Nanobody design against a Woesebacteria ATPase domain

A protein surface crowded with charges of both signs is awkward to bind. Each charge that a binder covers loses water and needs a partner in return, and exposed nonpolar surface is scarce. This is the problem at the site considered here, a patch of helix, loop and strand on a histidine kinase/HSP90-like ATPase domain-containing protein from Candidatus Woesebacteria. All structures and binding effects are computed predictions, with no experimental measurements behind them.

Target sequence: MNDSLTEAKNWAVSLTPLEPNQKHYCKTRDIFQARLEHFKDEMIKSVGENTASLITAVAGEIGNNSFDHNLGNWPDILGIYFSYSLTQKRIILADRGLGILATLKKVKPQLTDHKEALKTAFTETISGRAPENRGNGLKFVRKVITENSLRLSFQTGNALLQLKDQDVSMKIEETEDKMRGCLAVIEY

Starting nanobody (VHH): QVQLQESGGGLVQAGGSLRLSCAASGSTSPFYAMDWDRQAPGKQRELVATISIDRGPYYADSVKGRFTISRDNAKNTVYLQMNSLKPEDTAVYYCNAESFGSDNDIDLYWGQGTQVTVSS

Co-folded model of the target and the binder:
């Protein structure tokens, strides 16, 4: 693999359930949180505390959703892929979890389509499984991305959402590849 | 050079107990996380337990209620108390540690492993 994005994508779509590169593999929420906090401290040095806090909050919501929705029920490989580059100003998160559609069916059983599930996850206030202490996870992510100079690419199943600064509508496309879990790329 | 040394493995009857220790030596920053993994013959390595510097422990479902991870930060040592042992707990147990390295990198350390064998 030539870079972290290719590595994460290949891991997320692979039929072979192997652990990813250990330096990017967060087996537990606590490991993810520790690495995310360290990343924030390094980012503050270049973009300032306010910007670092927004970017970290977005990454945190996405990574925590992977743990929230798959805790005790991971299909094959537990945990998440988490990498970042201060030089490329890019964060990559992936999981081999149940994915957005399967997760949302628990509270909206009529959903049958990955694109509609992805739209629902980023536009509606919904309660997932416990803990539901925030109540505004991916909707909050959309708000931060579209109100700031940030970009997000988010794939689940064969559905791809792309958001950028000042987007007024949601652009969700179908992809040729398919994954069970999720792949997110944040650029700042 | 950082070294992790496991000890406390051995042969034990089902229902018995063992206490594993993992002592870290060498010059480094404090570890923000220390783990126990295990690998049985012909199986993939699996996470058993994790403890981080300022968060509560995590346990795999297969060991919850039977195993307890703890650490002594002053000694850079992590422990795994294993109670109510079962034949399926038979494996090589590896200690792992993570620290923040230079240039925003993660430094990962592994021990050589200690054999735990649980007879029926």
């Amino acid at each position: 693999m030539n870079d972290s994005l290719t590595e994460a994508k290949n891991w997320a779509v692979s039929l072979t359930p192997l652990e990813p590169n250990q330096k990017h593999y967060c087996k537990t929420r606590d490991i993810f949180q520790a690495r995310l906090e360290h990343f924030k401290d390094e980012m503050i040095k270049s973009v300032g505390e306010n910007t670092a806090s927004l970017i970290t909050a977005v990454a945190g919501e996405i990574g925590n959703n992977s743990f929230d929705h798959n805790l005790g029920n991971w299909p094959d490989i537990l945990g998440i892929y988490f990498s970042y580059s201060l030089t490329q100003k890019r964060i990559i998160l992936a999981d081999r979890g149940l994915g957005i559609l399967a997760t949302l069916k628990k509270v909206k059983p009529q959903l049958t389509d990955h694109k509609e599930a992805l739209k629902t996850a980023f536009t509606e206030t919904i309660s997932g499984r416990a803990p539901e202490n925030r109540g505004n996870g991916l909707k909050f992510v959309r708000k931060v991305i579209t109100e700031n100079s940030l970009r997000l690419s988010f794939q689940t199943g064969n559905a791809l959402l792309q958001l950028k600064d000042q987007d007024v509508s949601m652009k969700i496309e179908e992809t040729e590849d398919k994954m069970r879990g999720c792949l997110a790329v944040i650029e700042y | 050079q950082v070294q992790l040394q496991e000890s406390g493995g051995g042969l034990v009857q089902a229902g018995g107990s063992l206490r594993l220790s993992c002592a870290a030596s060498g010059s480094t920053s404090p570890f923000y996380a220390m783990d126990w993994d295990r690998q049985a013959p012909g199986k993939q390595r699996e996470l058993v337990a994790t403890i981080s510097i300022d968060r509560g422990p995590y346990y795999a479902d297969s060991v919850k209620g039977r195993f307890t991870i703890s650490r002594d930060n002053a000694k850079n040592t992590v422990y795994l108390q294993m109670n109510s042992l079962k034949p399926e707990d038979t494996a090589v147990y590896y200690c792992n540690a993570e620290s923040f390295g230079s240039d925003n990198d993660i430094d990962l350390y592994w021990g050589q492993g200690t054999q735990v064998t649980v007879s029926s």

Numbering is sequential along each chain and follows no antibody scheme. In the starting model, the binder's CDR1 lies against the target helix at Ala34 and Arg35, CDR2 covers target residues from Thr28 to Gln33, and CDR3 reaches from the target's Lys23 to its Leu86. Each variant is made from, and compared with, the template, meaning the best design so far. Mutations are always in the binder.

1. F100Y+L108F changes CDR3, where Phe100 rests on target Arg35 and His38, and Leu108 on target Gln22 and Lys23. The variant ranks far worse and has no reliable pose. Both side chains grow, so crowding is possible, but neither mutation is tested alone.

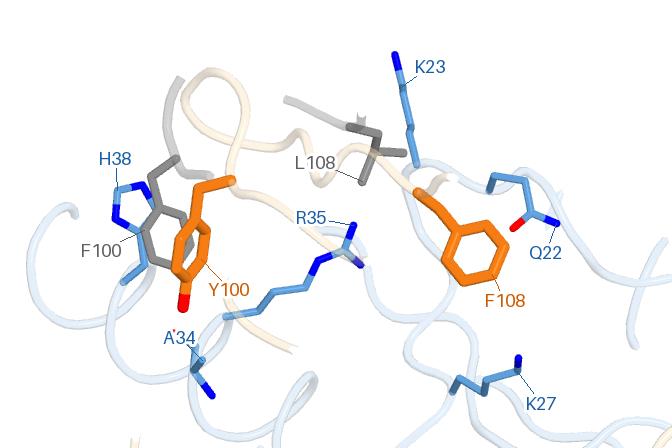
F100Y+L108F near target Gln22, Lys23, Arg35 and His38, with old side chains in gray, new ones in orange and target residues in blue. These views use one predicted model apiece and draw its polar contacts as dashes; the text counts only contacts that most of the models share.

2. Y32E+T50L replaces Tyr32, which lies on target Ala34 and Arg35 and hydrogen-bonds to the arginine, and Thr50, which contacts target Ile31. Predicted binding is sharply reduced, and the model cannot place the binder with confidence. Glutamate could pair with arginine but may be a poor exchange for a ring's packing surface, and leucine may not fit at 50.

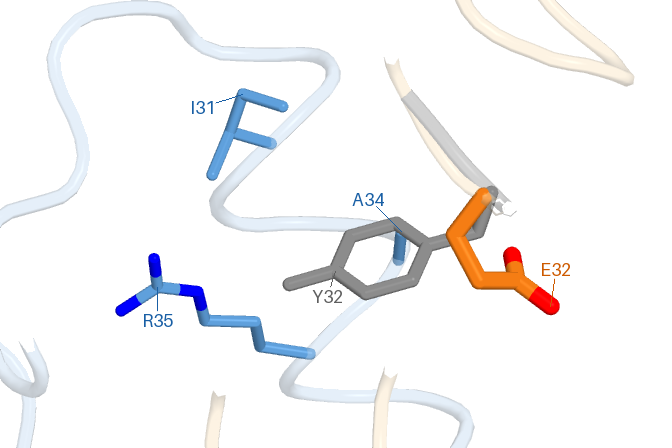
Y32E laid onto the template's pose, near target Ile31, Ala34 and Arg35.

3. G56S+Y58L+F100E+N104G spans CDR2 and CDR3. Gly56 grazes target Asp30, Tyr58 rests on target Thr28, Phe100 covers target Arg35 and His38, and Asn104 meets target Glu42 and Leu86. Predicted affinity falls steeply, with no dependable pose. Losing two aromatic rings is a plausible cause.

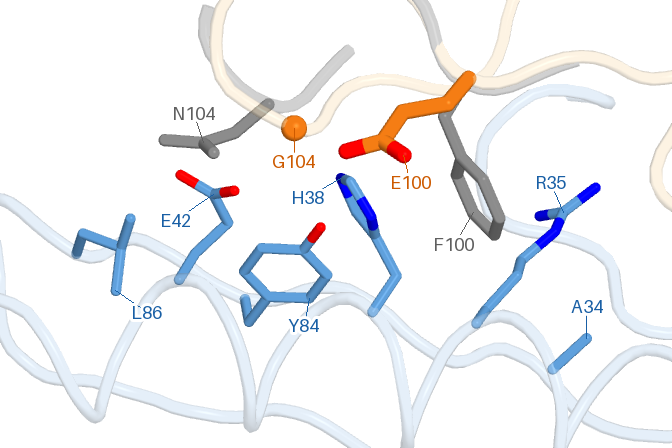
N104G and F100E laid onto the template's pose, near target Arg35, His38, Glu42 and Leu86.

4. T50W+G56K enlarges two CDR2 residues, Thr50 against target Ile31 and Gly56 at the edge of target Asp30. Computed binding goes down a long way, and the placement is uncertain. Any attraction between lysine and aspartate may be outweighed by the added bulk.

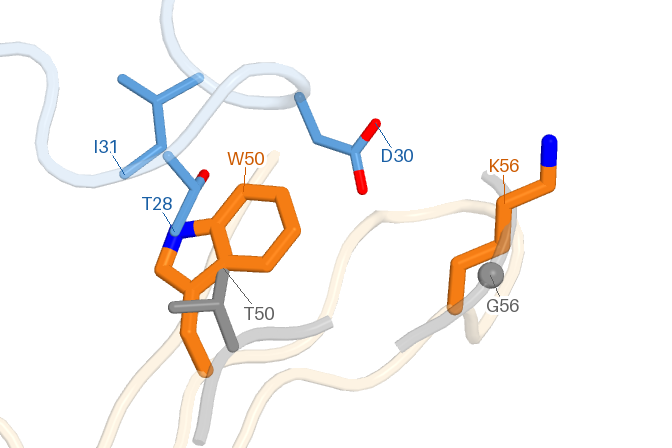
T50W+G56K near target Thr28, Asp30 and Ile31.

5. Y32F+D103E+N104D+L108V alters Tyr32 on target Ala34 and Arg35, Asp103 with no stable partner, Asn104 on target Glu42 and Leu86, and Leu108 on target Gln22 and Lys23. The variant ranks better and becomes the template. Phe32 stays on Arg35 without a hydrogen bond, Glu103 brushes target His38, and Val108 keeps Gln22. Asp104 lies along target Tyr84, Ser85 and Leu86 and hydrogen-bonds to the Leu86 backbone. Elsewhere, binder Ala33 meets target Ile31, and binder Asp35 forms a salt bridge with target Lys27. The binder may be seated more closely overall, though no single mutation can take the credit.

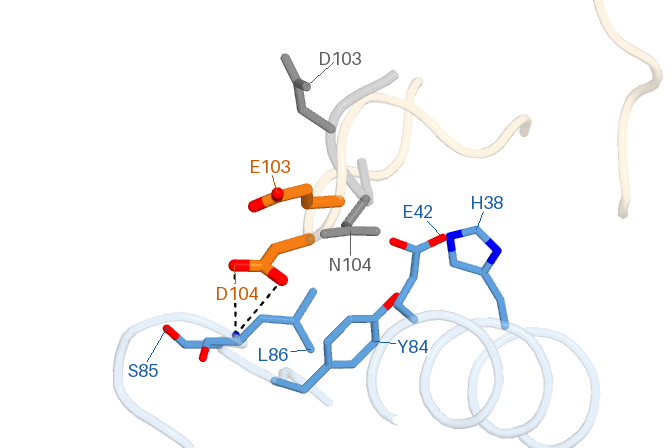
N104D and D103E near target His38, Tyr84, Ser85 and Leu86.

6. S52R+E103T changes two peripheral residues, Ser52 just reaching target Asp30 and Glu103 just reaching target His38. The pair is predicted to diminish binding greatly, and no convincing pose emerges. Arginine suits Asp30 in charge but may be too long for the gap.

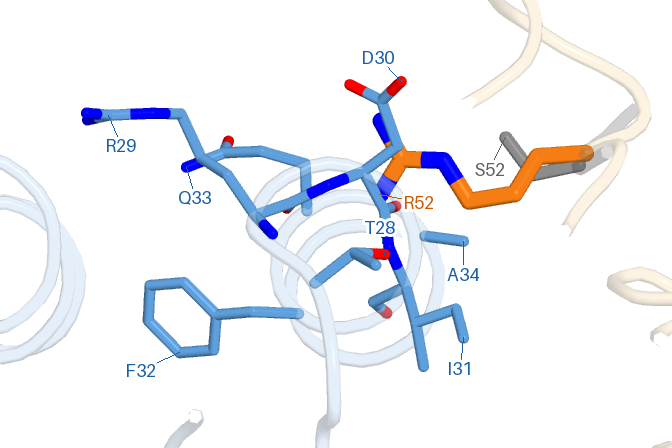
S52R laid onto the template's pose, near target Asp30, Ile31, Gln33 and Ala34.

7. S52T+D104S involves Ser52, lightly touching target Asp30, and Asp104, which runs along target Tyr84 to Leu86 and bonds to the backbone there. Predicted binding is improved, and both mutations carry forward. Thr52 packs against Asp30 and target Ile31, while Ser104 keeps only Tyr84. Threonine's extra methyl group may fill a small space beside the isoleucine. The gain comes despite binder Asp54 moving near the like-charged target Glu37.

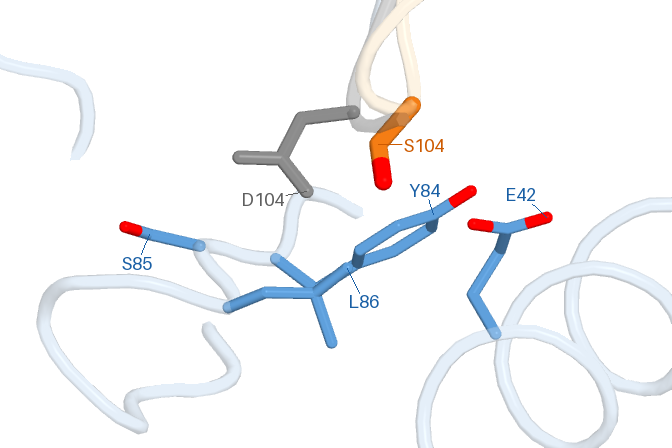
D104S near target Glu42, Tyr84, Ser85 and Leu86.

8. A33P+F100T replaces Ala33, which sits on target Ile31, and Phe100, on target Arg35 and His38. The result ranks much worse, without a trustworthy pose. Proline may distort CDR1, and threonine cannot cover the helix as a ring does.

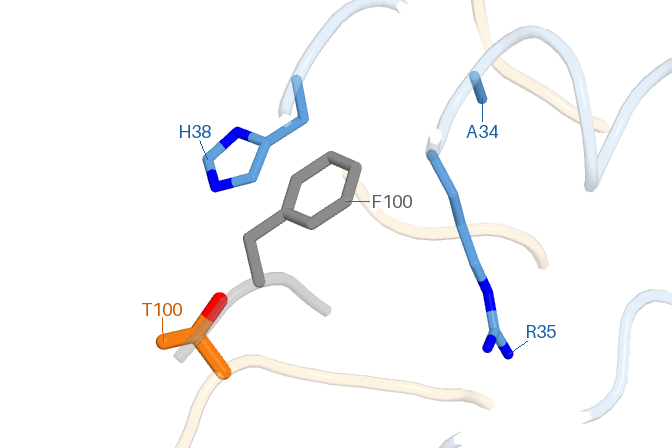
F100T laid onto the template's pose, near target Ala34, Arg35 and His38.

9. A33R+T50V changes Ala33 on target Ile31, and Thr50, now in slight contact with target Thr28 and Ile31. Predicted affinity falls heavily, and the pose is unresolved. Valine is close to threonine in shape, so the likelier cause is a long, charged arginine in the space of a methyl group.

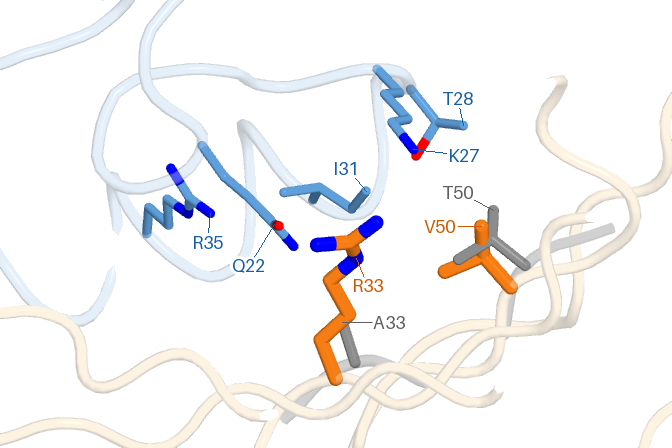
A33R+T50V near target Lys27, Thr28, Ile31 and Arg35.

10. A33L+R55Q+G56Y+Y58Q replaces Ala33 on target Ile31, Arg55 on target Asp30 and Gln33, Gly56 beside Asp30, and Tyr58 on target Thr28. Computed binding goes down sharply, with no reliable placement. Added bulk at 33 and 56, or the lost ring at 58, could each be responsible.

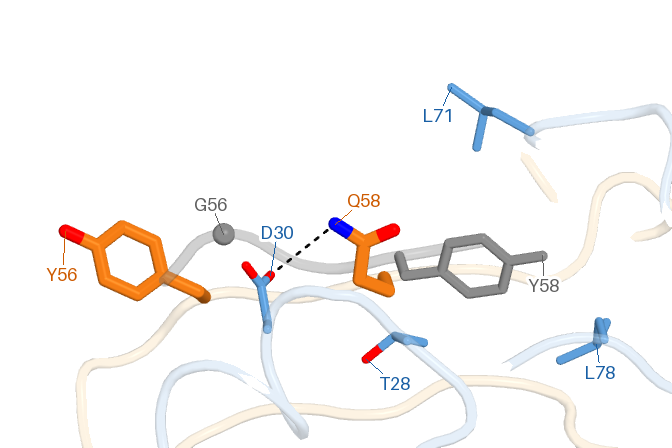
Y58Q and G56Y near target Thr28, Asp30 and Leu78.

11. S104D+V108Y changes Ser104 on target Tyr84 and Val108 on target Gln22. The variant ranks far worse. Asp104 regains its bond to the target Leu86 backbone, and Tyr108 hydrogen-bonds to Gln22 and target Lys27. However, binder Asn96, Glu98 and Trp110 all lose their hydrogen bonds to Gln22. Since Asp104 was present in an earlier template, suspicion falls on the tyrosine, which may disturb the polar network around Gln22.

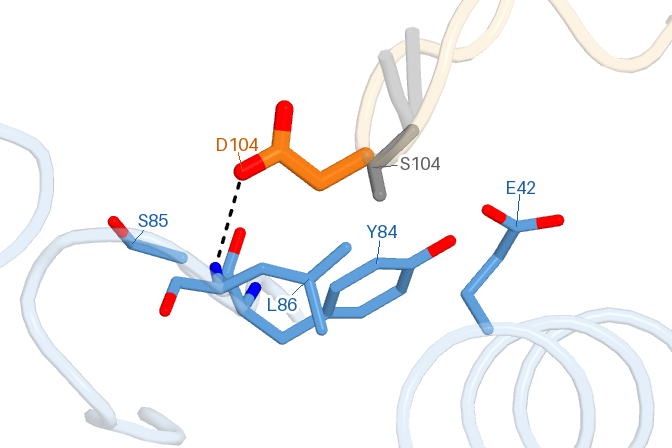
S104D near target Glu42, Tyr84, Ser85 and Leu86.

12. T52S+F100G trims Thr52, on target Asp30 and Ile31, and Phe100, on target Arg35 and His38. Predicted binding is greatly reduced, and the model settles on no firm pose. Earlier templates had Ser52, so removing the ring probably matters more.

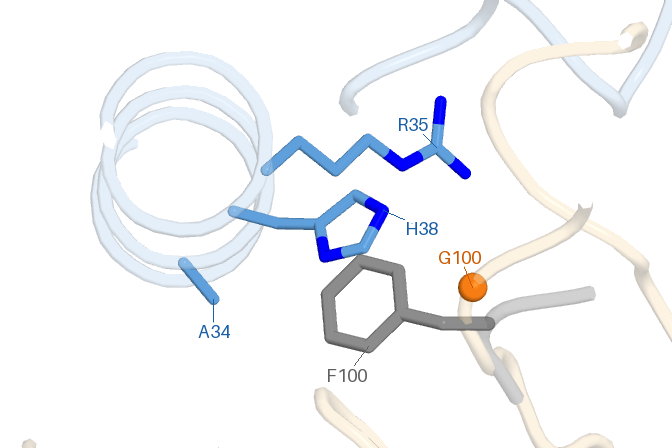
F100G near target Ala34, Arg35 and His38.

13. F32M+D35G+R55Y+S104D alters Phe32 on target Ala34 and Arg35, Asp35 paired with target Lys27, Arg55 on target Asp30 and Gln33, and Ser104 on target Tyr84. Predicted binding is essentially unchanged, and the template stays. Met32 keeps only Ala34, Gly35 gives up the salt bridge, and Asp104 remains on Tyr84. Tyr55 extends its contacts to Ala34, and binder Asp107 pairs with target Lys23. Gains and losses may cancel, and the Asp35 salt bridge appears dispensable in this combination.

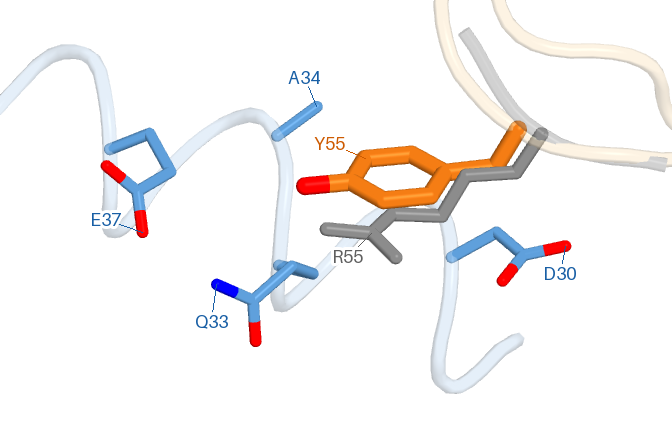
R55Y near target Asp30, Gln33, Ala34 and Glu37.

14. A33M+F100Q replaces Ala33 on target Ile31 and Phe100 on target Arg35 and His38. Predicted affinity falls by a wide margin. The binder shifts, with Met33 on Ile31 and target Ala34, and Gln100 hydrogen-bonded to His38 and target Tyr84. Binder Asp35 and Asp37 both lose target Lys27, and binder Asp54 approaches target Asp41. The new local contacts seem to come at the expense of charge pairing elsewhere.

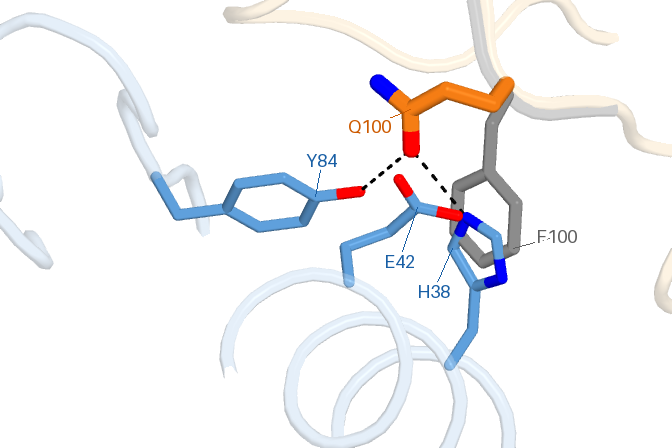
F100Q, with the template laid onto the variant's pose, near target His38, Glu42 and Tyr84.

15. F32L+F100E exchanges the rings flanking target Arg35, where Phe32 also touches target Ala34 and Phe100 target His38. The variant ranks much worse, and its pose is uncertain. A carboxylate at 100 could pair with the arginine, but it may be repelled by target Glu42 and offers less packing surface.

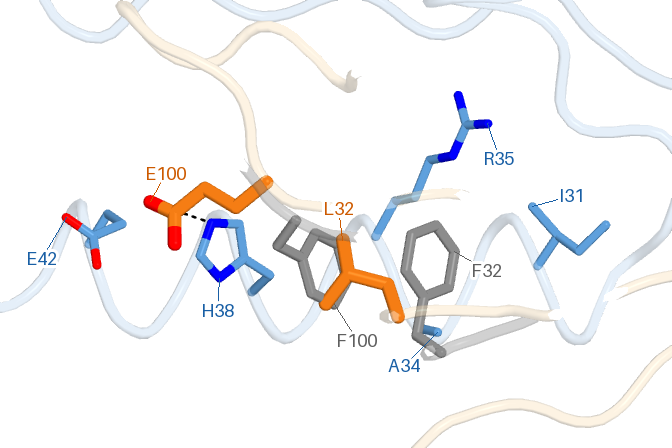
F100E+F32L near target Ala34, Arg35, His38 and Glu42.

16. F32W+T52Q+G56K+I106N changes Phe32 on target Ala34 and Arg35, Thr52 on target Asp30 and Ile31, and Gly56 beside Asp30. It also replaces Ile106, which contacts Arg35 and target Lys23 and bonds to the lysine through its backbone. The set is predicted to diminish binding severely and yields no dependable pose. Crowding along the helix or a lost nonpolar contact at 106 could explain this.

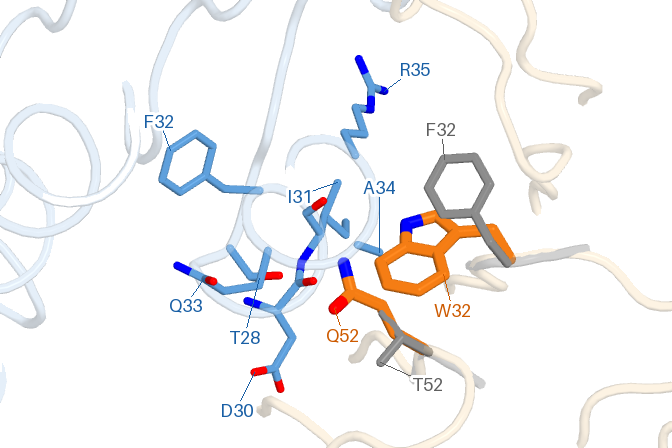
F32W and T52Q laid onto the template's pose, near target Asp30, Ile31, Ala34 and Arg35.

17. T52S+S99E+S102G+S104N alters Thr52 on target Asp30 and Ile31, Ser104 on target Tyr84, and Ser99 and Ser102, which have no lasting target contact. Computed binding goes down markedly. Ser52 only skims its partners, Asn104 touches Tyr84 and target Leu86, and Glu99 and Gly102 remain unengaged. Binder Phe32 loses target Ala34, and binder Asp37 nears target Glu19. These modest changes do not clearly explain so large a drop.

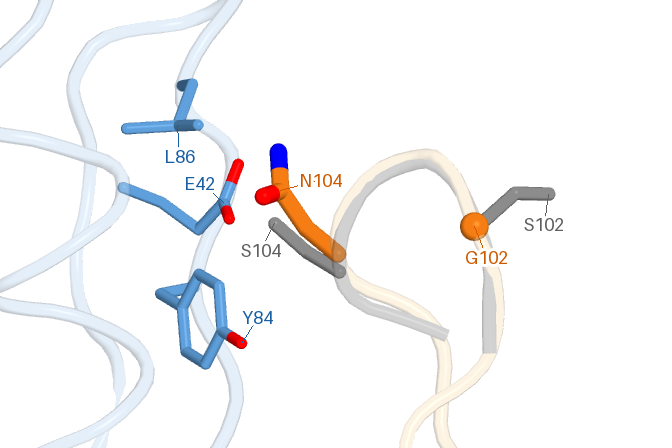
S104N and S102G near target Glu42, Tyr84 and Leu86.

18. Y58W+E98Q replaces Tyr58, on target Thr28, and Glu98, which hydrogen-bonds to target Gln22 and forms a salt bridge with target Arg35. The pair is predicted to boost binding and is kept. Trp58 stays on Thr28, while Gln98 gives up both interactions and only grazes target Tyr25 and Ile31. Binder Phe100 gains target Ala34, and binder Ser104 gains target Ser83 and a backbone hydrogen bond to Arg35. The broader ring may pack better, or removing the charge may let CDR3 resettle; the two effects are not separated.

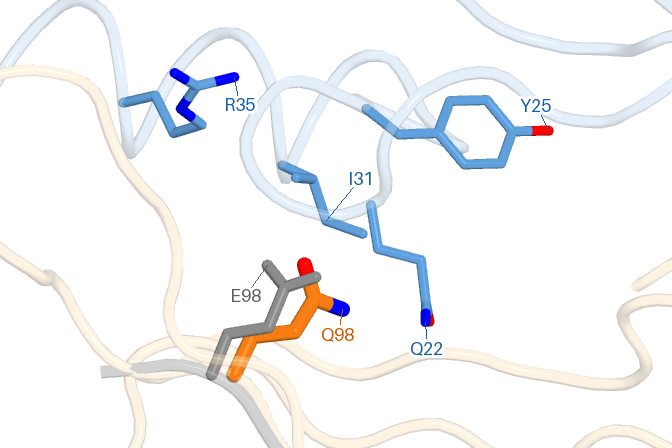
E98Q near target Gln22, Tyr25, Ile31 and Arg35.

Variant 18 is the best design overall. It carries Y32F+S52T+Y58W+E98Q+D103E+N104S+L108V, ranks far better than the starting nanobody and has a confidently predicted interface.

Final sequence: QVQLQESGGGLVQAGGSLRLSCAASGSTSPFFAMDWDRQAPGKQRELVATITIDRGPWYADSVKGRFTISRDNAKNTVYLQMNSLKPEDTAVYYCNAQSFGSESDIDVYWGQGTQVTVSS

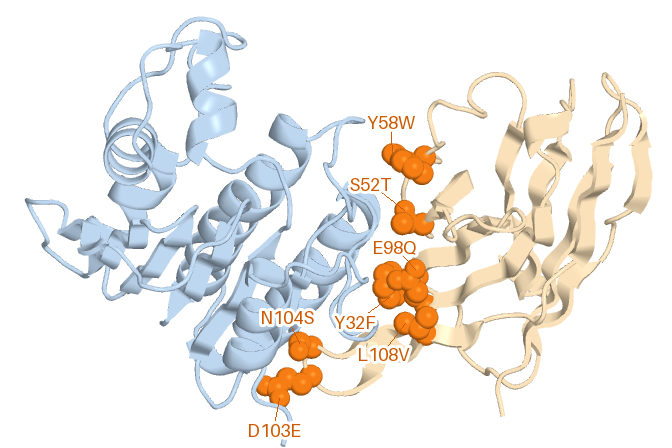
The final complex, with the target in pale blue, the binder in pale orange and side chains that differ from the start as orange spheres.

On this target, the predictions favor nonpolar cover for the helix around Ile31, Ala34, Arg35 and His38, supplied by binder Phe32, Phe100 and Ile106. Every variant that replaces Phe100 ranks far worse, although each carries other mutations too. Near target Thr28, Asp30 and Ile31, the preferred binder residues are small ones, Ala33, Thr50, Thr52 and Gly56, with an aromatic ring at 58. In CDR3, the predictions favor a small polar residue at 104 against target Tyr84, and a compact Val108 that leaves target Gln22 free to bond with binder Trp110.

Complementary charges surround this core in the final model. Binder Asp35 and Asp37 pair with target Lys27, binder Asp105 with target Lys23, binder Arg45 with target Glu19, and binder Arg55 with target Glu37. Target Arg35, by contrast, appears not to need a salt bridge. The predictions argue against large side chains at binder positions 33, 50, 52 and 56, rings at 108, and giving up the ring at 100 for a charge or a hydrogen bond.